Nanobody design against a DUF1828 domain-containing protein

Target, a DUF1828 domain-containing protein from Enterococcaceae: MTQEELDVLKHHLSEDKTFIQDGYYRLRKLDETTYEFAFLVADACGATSVHPQITIEKQGDTWQAVKLLDFVSTPVETLVYSDDTSQTLTNRLEQLYQQCMKAINQ

Starting nanobody (both chains are numbered sequentially): EVQLVESGGGLVQPGGSLTLSCAASGFTSSIDLMAWYRQAPGKKRELVAGILDDGITRYADSVKGRFTISRDNAKNSVYLQMNSLRAEDTAVYYCAAMESGYVPGPGDGLYWGQGTLVTVSS

Folding the sequences together gives this model.
Amino acid sequence: MTQEELDVLKHHLSEDKTFIQDGYYRLRKLDETTYEFAFLVADACGATSVHPQITIEKQGDTWQAVKLLDFVSTPVETLVYSDDTSQTLTNRLEQLYQQCMKAINQ
Amino acid sequence: EVQLVESGGGLVQPGGSLTLSCAASGFTSSIDLMAWYRQAPGKKRELVAGILDDGITRYADSVKGRFTISRDNAKNSVYLQMNSLRAEDTAVYYCAAMESGYVPGPGDGLYWGQGTLVTVSS
Repeated sequence: MTQEELDVLKHHLSEDKTFIQDGYYRLRKLDETTYEFAFLVADACGATSVHPQITIEKQGDTWQAVKLLDFVSTPVETLVYSDDTSQTLTNRLEQLYQQCMKAINQ
Repeated sequence: EVQLVESGGGLVQPGGSLTLSCAASGFTSSIDLMAWYRQAPGKKRELVAGILDDGITRYADSVKGRFTISRDNAKNSVYLQMNSLRAEDTAVYYCAAMESGYVPGPGDGLYWGQGTLVTVSS
């Protein structure tokens, strides 16, 4: 994820979940080099839960997906960056970004 | 060093109750997910209940209405109140935790306790 893409998310999203067309989106700053980007849906009990939440960490001039949590999927999905998971995490971050941009533009 | 220590397992009659506890130590940052998994003989490990740092919970369908997960963030502890226990609840129960931020390691990002046995039998 580029800094420009993150800046777009920061313009539209906040630390409080925001409903945008198909569900809720949230962007939380954990520190100067770490953000959490999430899509949230209501579960069977009416509470919202992450589907997914992706932690991104600054890597030079770009932002890398380093952790994923999906508390809605069956089974619950947890991923942390490694050589084996890096491409999956990158793809899942791109998917979430495009999903969010599609929701914003419609 | 990260450690998860479970307690509270044991033998209980059907319809009885138990409280499982898990104390986490050695984390350098906050804990995003605390959860209880179980594994019965010959079955795969399954999620029983999970709780996020913001208090959002999830339960397996088989335990909804009978089990309650809670956490104490000040103690880095998670609890499972198990009521109306049934024979099919017999399993080894594992505490699991996912740390906030990035820590290099296995790709699933979960730390596991050693497990505590719950036996529901007459």

Every structure and effect on binding described here is computed, not measured.

What happens when the nanobody takes Ile56→Val in CDR2, with Met98→Gln and Leu110→Phe in CDR3? It is predicted to bind far worse, so the starting design stays. Val56 still rests on target Phe71 and adds Thr48 and Ser49. Gln98 keeps methionine's contact with target Lys67 but loses Thr78, Phe110 finds no steady partner, and CDR3 loses backbone hydrogen bonds to target Thr78 and Val80. Loosening CDR3 from this strand may be the cost.

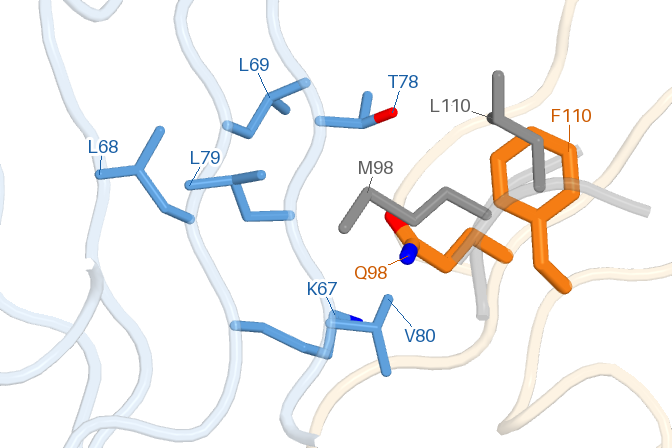
Met98→Gln and Leu110→Phe near target Lys67, Thr78 and Val80, with old side chains gray, new ones orange and target residues blue. Each close-up shows one of several predicted models, with close polar atoms joined by dashes; the text follows the consensus of the predictions, so the two can differ.

How do the CDR3 swaps Met98→Val and Gly109→Arg fare? They rank far worse and are dropped. Met98 lay against target Lys67 and Thr78, while Gly109 only grazed target Val80. The variant cannot be placed reliably on the target, so no new contacts explain the result.

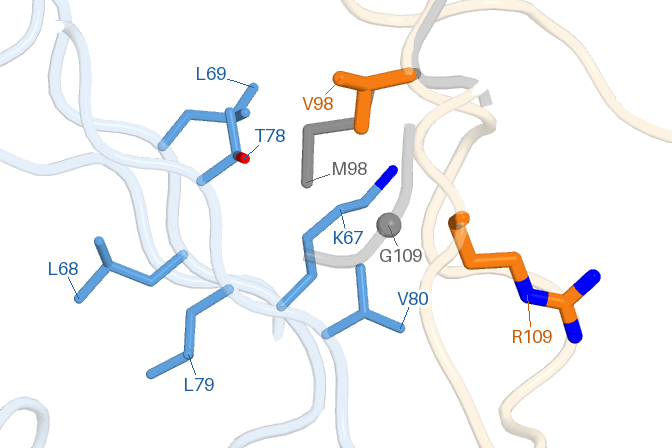
Met98→Val and Gly109→Arg beside target Lys67, Thr78 and Val80.

What about Arg58→Asn in CDR2 together with Met98→Gln? Predicted binding is far worse, and neither is kept. Arg58 hydrogen-bonded along the target loop from Phe71 to Thr74 and lay against Phe71 and Val76. Asparagine may be too short to do all this, but the variant has no trustworthy modelled position to confirm it.

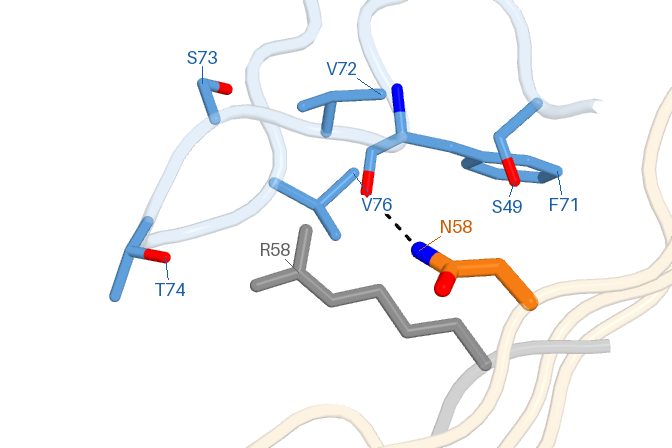
Arg58→Asn at the target loop spanning Phe71 to Val76.

What follows from Arg58→Lys, paired with Asp108→Asn in CDR3? This ranks better and becomes the best design so far. Lysine, also long and positive, still bonds to the backbone of target Phe71 and Val72, and Asn108 retains the backbone bond to target Thr78. Elsewhere, binder Asp53 gains a salt bridge to target Arg28 and binder Leu52 reaches target Leu69, which may outweigh lost CDR3 hydrogen bonds to target Val80 and Tyr81.

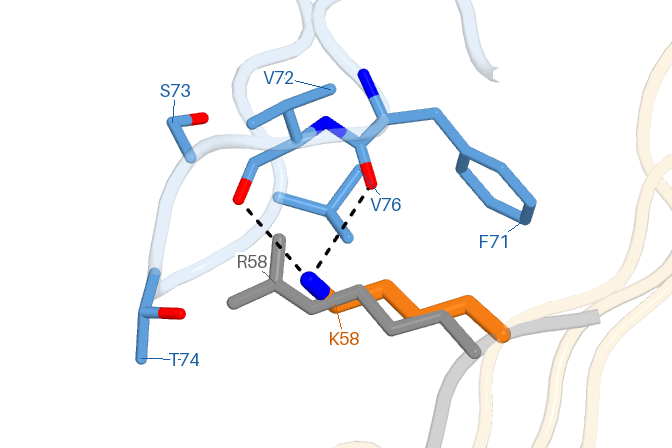
Arg58→Lys beside target Phe71, Val72, Ser73, Thr74 and Val76.

How does that design respond to Asp32→Tyr in CDR1, Leu52→Met in CDR2 and Ser100→Met in CDR3? It is predicted to bind worse, so the swaps are discarded. Tyr32 keeps a hydrogen bond to target Gln53 and adds packing there and on Leu69. Met52 covers the same residues as leucine, and Met100 only skims the surface. The loss may come from binder Asp53 and Asp54, which give up salt bridges to target Arg28 and Arg26.

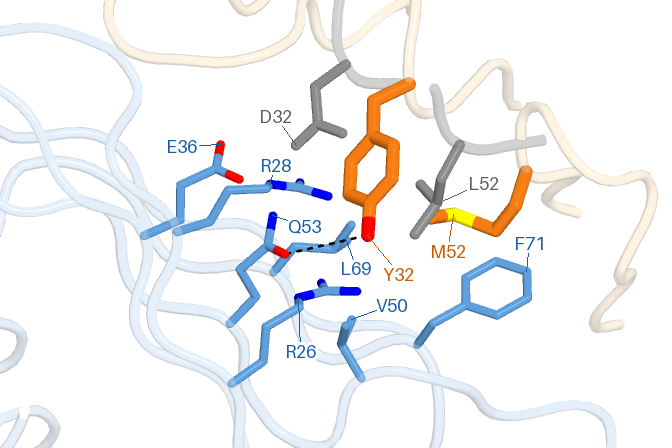
Asp32→Tyr and Leu52→Met near target Gln53, Leu69 and Phe71.

What do Ser29→Tyr in CDR1, Asp54→Glu in CDR2 and Ser100→Arg do together? They rank better, and all are carried forward. Where serine hardly reached the target, Arg100 forms a salt bridge with target Glu36 and lies against Leu30, despite the like charge of target Arg28 nearby. This seems the likeliest source of the gain, since Tyr29 has no steady contact and Glu54 simply keeps the bridge to target Arg26, but the round does not isolate it.

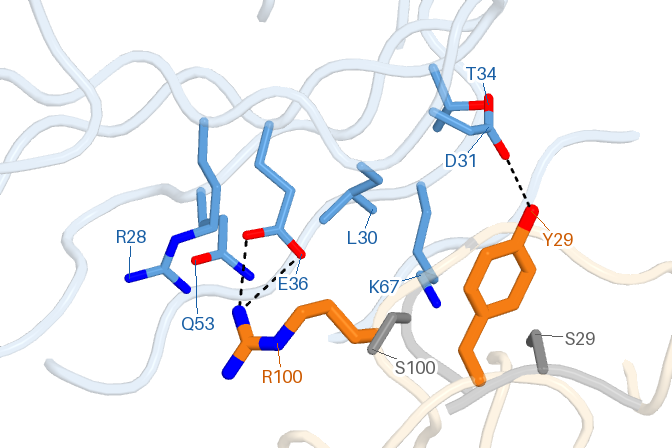
Ser100→Arg and Ser29→Tyr near target Arg28, Leu30 and Glu36.

What if Glu54→Asp and Arg100→Ser are combined with Pro104→Arg in CDR3? The variant is predicted to bind far worse and is set aside. Ser100 gives up target Glu36 and Leu30, and Asp54 here loses target Arg26. Arg104 makes a new salt bridge to target Glu57, apparently too little compensation.

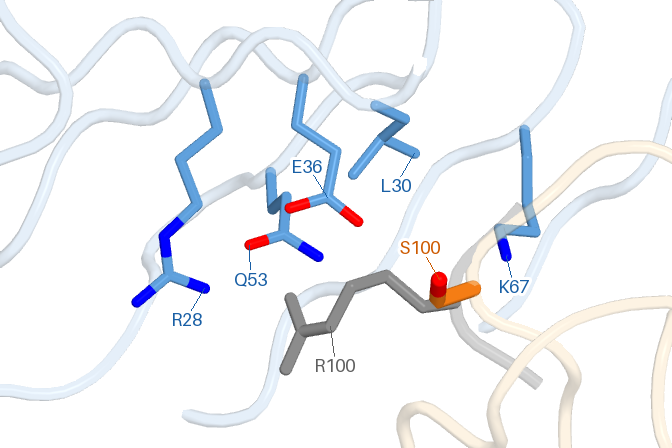
Arg100→Ser among target Arg28, Leu30, Glu36 and Lys67.

Where do Ile51→Leu in CDR2 and Arg100→Asn and Tyr102→Phe in CDR3 leave the design? It ranks far worse than the best design so far, which stands. Asn100 keeps a backbone bond to target Lys67 but lacks arginine's contacts with Glu36 and Leu30. Phe102 holds target Val66 and Tyr81 while losing Val80, and position 51 remains marginal. Losing the long, positive side chain at 100 is again a plausible cause.

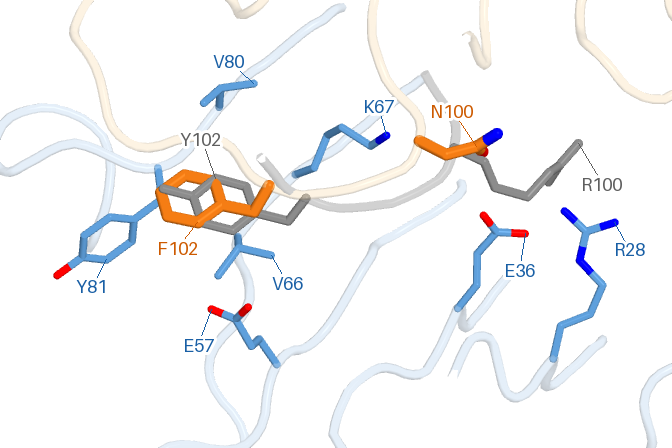
Tyr102→Phe and Arg100→Asn with target Glu36, Val66, Val80 and Tyr81.

What is the effect of Ile51→Trp with Tyr102→Asn? The ranking is about the same, and the swaps are not adopted. Even tryptophan at 51 only brushes target Phe71. Asn102 leaves target Val80 and Tyr81, stays on Val66 and hydrogen-bonds to Glu57, while binder Leu52 and Asp53 gain contacts. These additions may offset the lost aromatic packing.

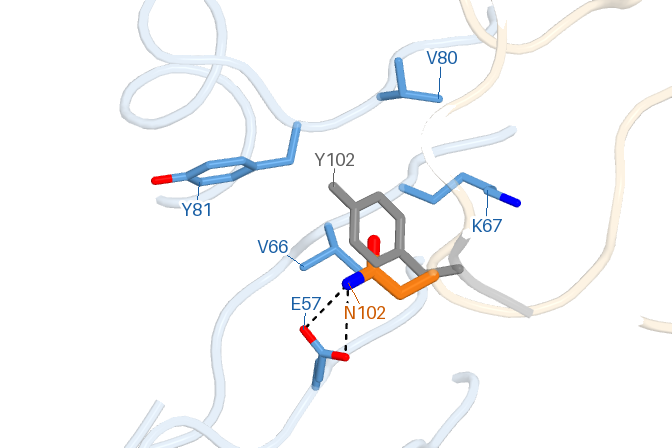
Tyr102→Asn near target Glu57, Val66, Val80 and Tyr81.

What happens on restoring the starting residues with Lys58→Arg and Asn108→Asp? Predicted binding is essentially unchanged, so Lys58 and Asn108 stay. Arginine makes the same contacts with the target loop as lysine now does, while Asp108 loses the backbone bond to target Thr78. The earlier advantage of Lys58 with Asn108 therefore seems to depend on the surrounding sequence.

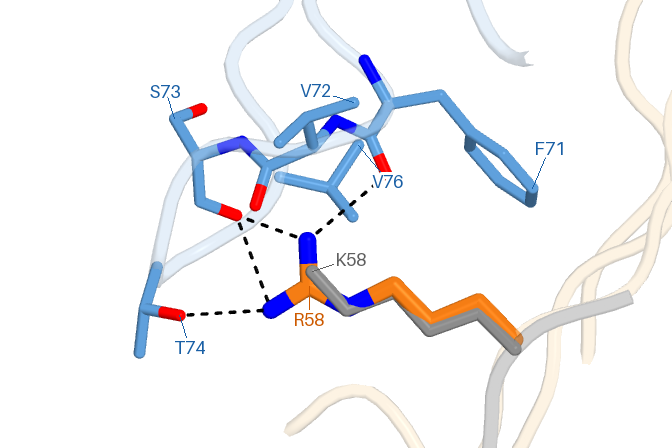
Lys58→Arg against target Phe71 to Thr74 and Val76.

How does CDR2 take Leu52→Trp and Ile56→Leu? The design ranks far worse, and both are dropped. Each still touches target Phe71, with Trp52 adding target Val50 and Leu69, and Leu56 adding target Ser49. However, binder Tyr102 loses target Val80, and binder Asn108 loses its bond to target Thr78. Extra bulk in CDR2 may disturb how CDR3 sits, though the contacts hardly explain so large a fall.

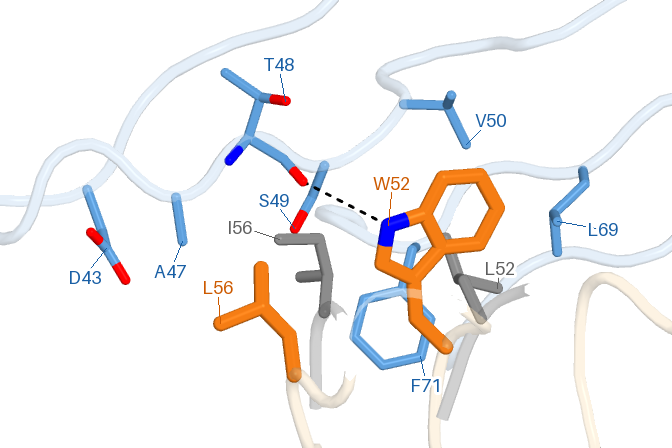
Leu52→Trp and Ile56→Leu near target Ser49, Val50, Leu69 and Phe71.

And the CDR1 pair Tyr29→Ser and Leu33→Glu? It is predicted to bind far worse and is rejected. Tyr29 had no steady partner, whereas Leu33 sat against target Phe71. A charge beside that aromatic ring is probably costly, although no dependable structure emerges to show it.

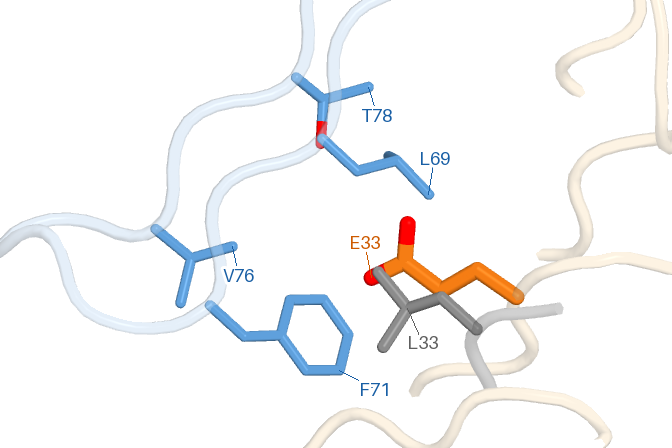
Leu33→Glu beside target Leu69, Phe71, Val76 and Thr78.

What comes of Asp32→Leu with Glu54→Asp? The pair ranks better, giving a new best design so far. Asp32 bonded to target Gln53 but sat near the negative Glu36; leucine removes that like-charge pairing and rests on target Leu69. Asp54 keeps the bridge to target Arg26, binder Asp53 regains target Arg28, and binder Tyr29 now meets target Leu30. Tyr32 also reached Leu69 in a losing round, so the benefit may depend on keeping the CDR2 salt bridges too.

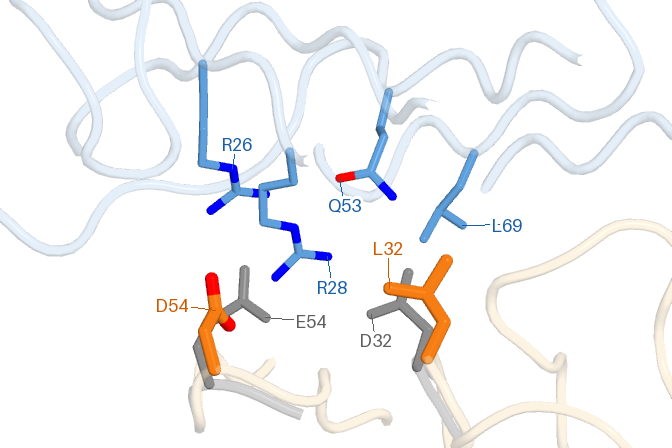
Asp32→Leu and Glu54→Asp with target Arg26, Arg28, Gln53 and Leu69.

How do Tyr29→Phe and Asp54→Glu compare with that design? They rank worse and are not kept. Phe29 slips off target Leu30, Glu54 no longer bridges to target Arg26, and binder Asp53 loses target Arg28. Glutamate at 54 made its bridge in earlier designs, so any preference for aspartate appears to depend on context.

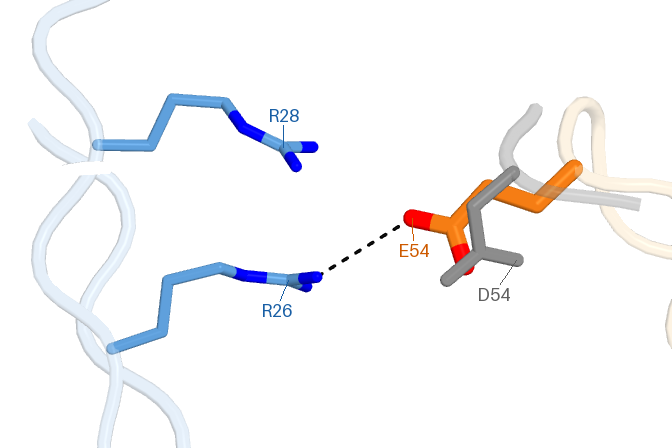
Asp54→Glu beside target Arg26 and Arg28.

What results from Ile56→Thr, Lys58→Asn and Asn108→Asp? Binding is predicted to be far worse, leaving the best design so far in place. Thr56 largely withdraws from target Thr48, Ser49 and Phe71. Asn58 keeps its packing and the bond to target Phe71, but loses those to Val72, Ser73 and Thr74. The CDR2 salt bridges also vanish, while Asp108 still bonds to target Thr78, which points to CDR2 as the likely problem.

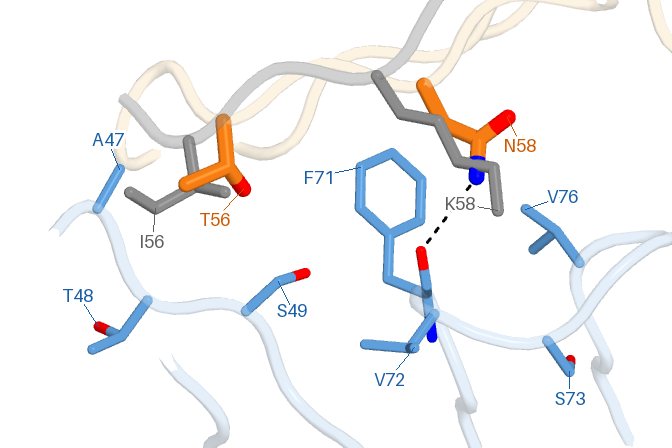
Lys58→Asn and Ile56→Thr near target Thr48, Ser49, Phe71 and Val72.

What about Lys58→Ile alongside Gly101→Asp in CDR3? This ranks far worse and is discarded. Isoleucine still lies on target Phe71 and Val76, but its side chain cannot hydrogen-bond to the loop. Asp101 preserves the backbone bond to target Lys67 while bringing a negative charge near target Asp31. Either change could contribute.

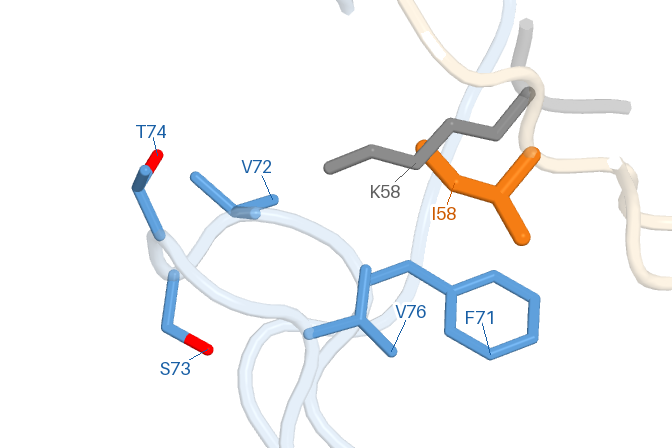
Lys58→Ile at target Phe71, Val72, Ser73, Thr74 and Val76.

How does the design fare with Lys58→Glu, Arg100→Lys and Tyr102→Thr? It is predicted to bind far worse, and none is retained. The nanobody shifts on the target. Glu58 keeps only packing on target Phe71, as might be expected of an acid that cannot donate hydrogen bonds to backbone carbonyls. Lys100 and Thr102 have no steady contacts, so positive charge at 100 does not by itself guarantee the bridge to target Glu36.

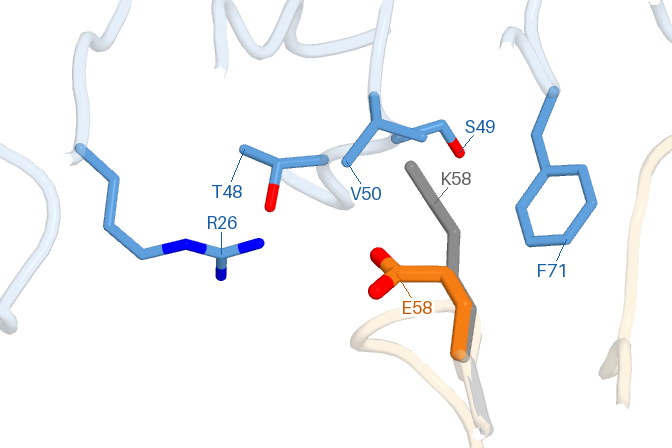
Lys58→Glu near target Ser49, Val50 and Phe71, with the old binder laid onto the new pose.

The overall best design carries Ser29→Tyr, Asp32→Leu, Arg58→Lys, Ser100→Arg and Asp108→Asn. It is predicted to bind far better than the start, with a confidently modelled interface. Its sequence is: EVQLVESGGGLVQPGGSLTLSCAASGFTYSILLMAWYRQAPGKKRELVAGILDDGITKYADSVKGRFTISRDNAKNSVYLQMNSLRAEDTAVYYCAAMERGYVPGPGNGLYWGQGTLVTVSS

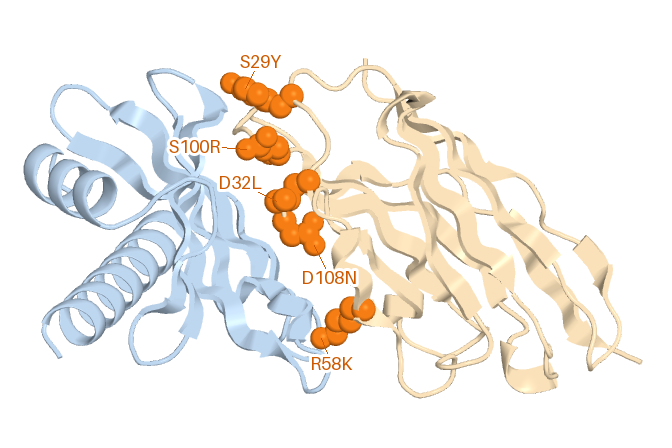
The final complex, with the target pale blue, the binder pale orange and side chains that differ from the start as orange spheres.

What does this target want from a binder? Because the swaps came in groups, preferences at single positions are inferences. The predictions favor aliphatic side chains at binder positions 32, 33, 52 and 56, covering target Leu69 and Phe71. They favor lysine or arginine at 58 to hydrogen-bond along the target loop from Phe71 to Thr74. They also favor matched charges, with acids at 53 and 54 facing target Arg28 and Arg26, and arginine at 100 reaching target Glu36 and sharing Leu30 with binder Tyr29.

In CDR3, the favored designs keep Met98 against target Lys67 and Thr78, along with backbone hydrogen bonds to those residues. Binder Tyr102 covers target Val66, Val80 and Tyr81, though asparagine is tolerated in one combination. The predictions disfavor combinations that replace Met98 or Arg100, put a short, nonpolar or acidic residue at 58, add an acid at 33 or 101, or enlarge 52 to tryptophan.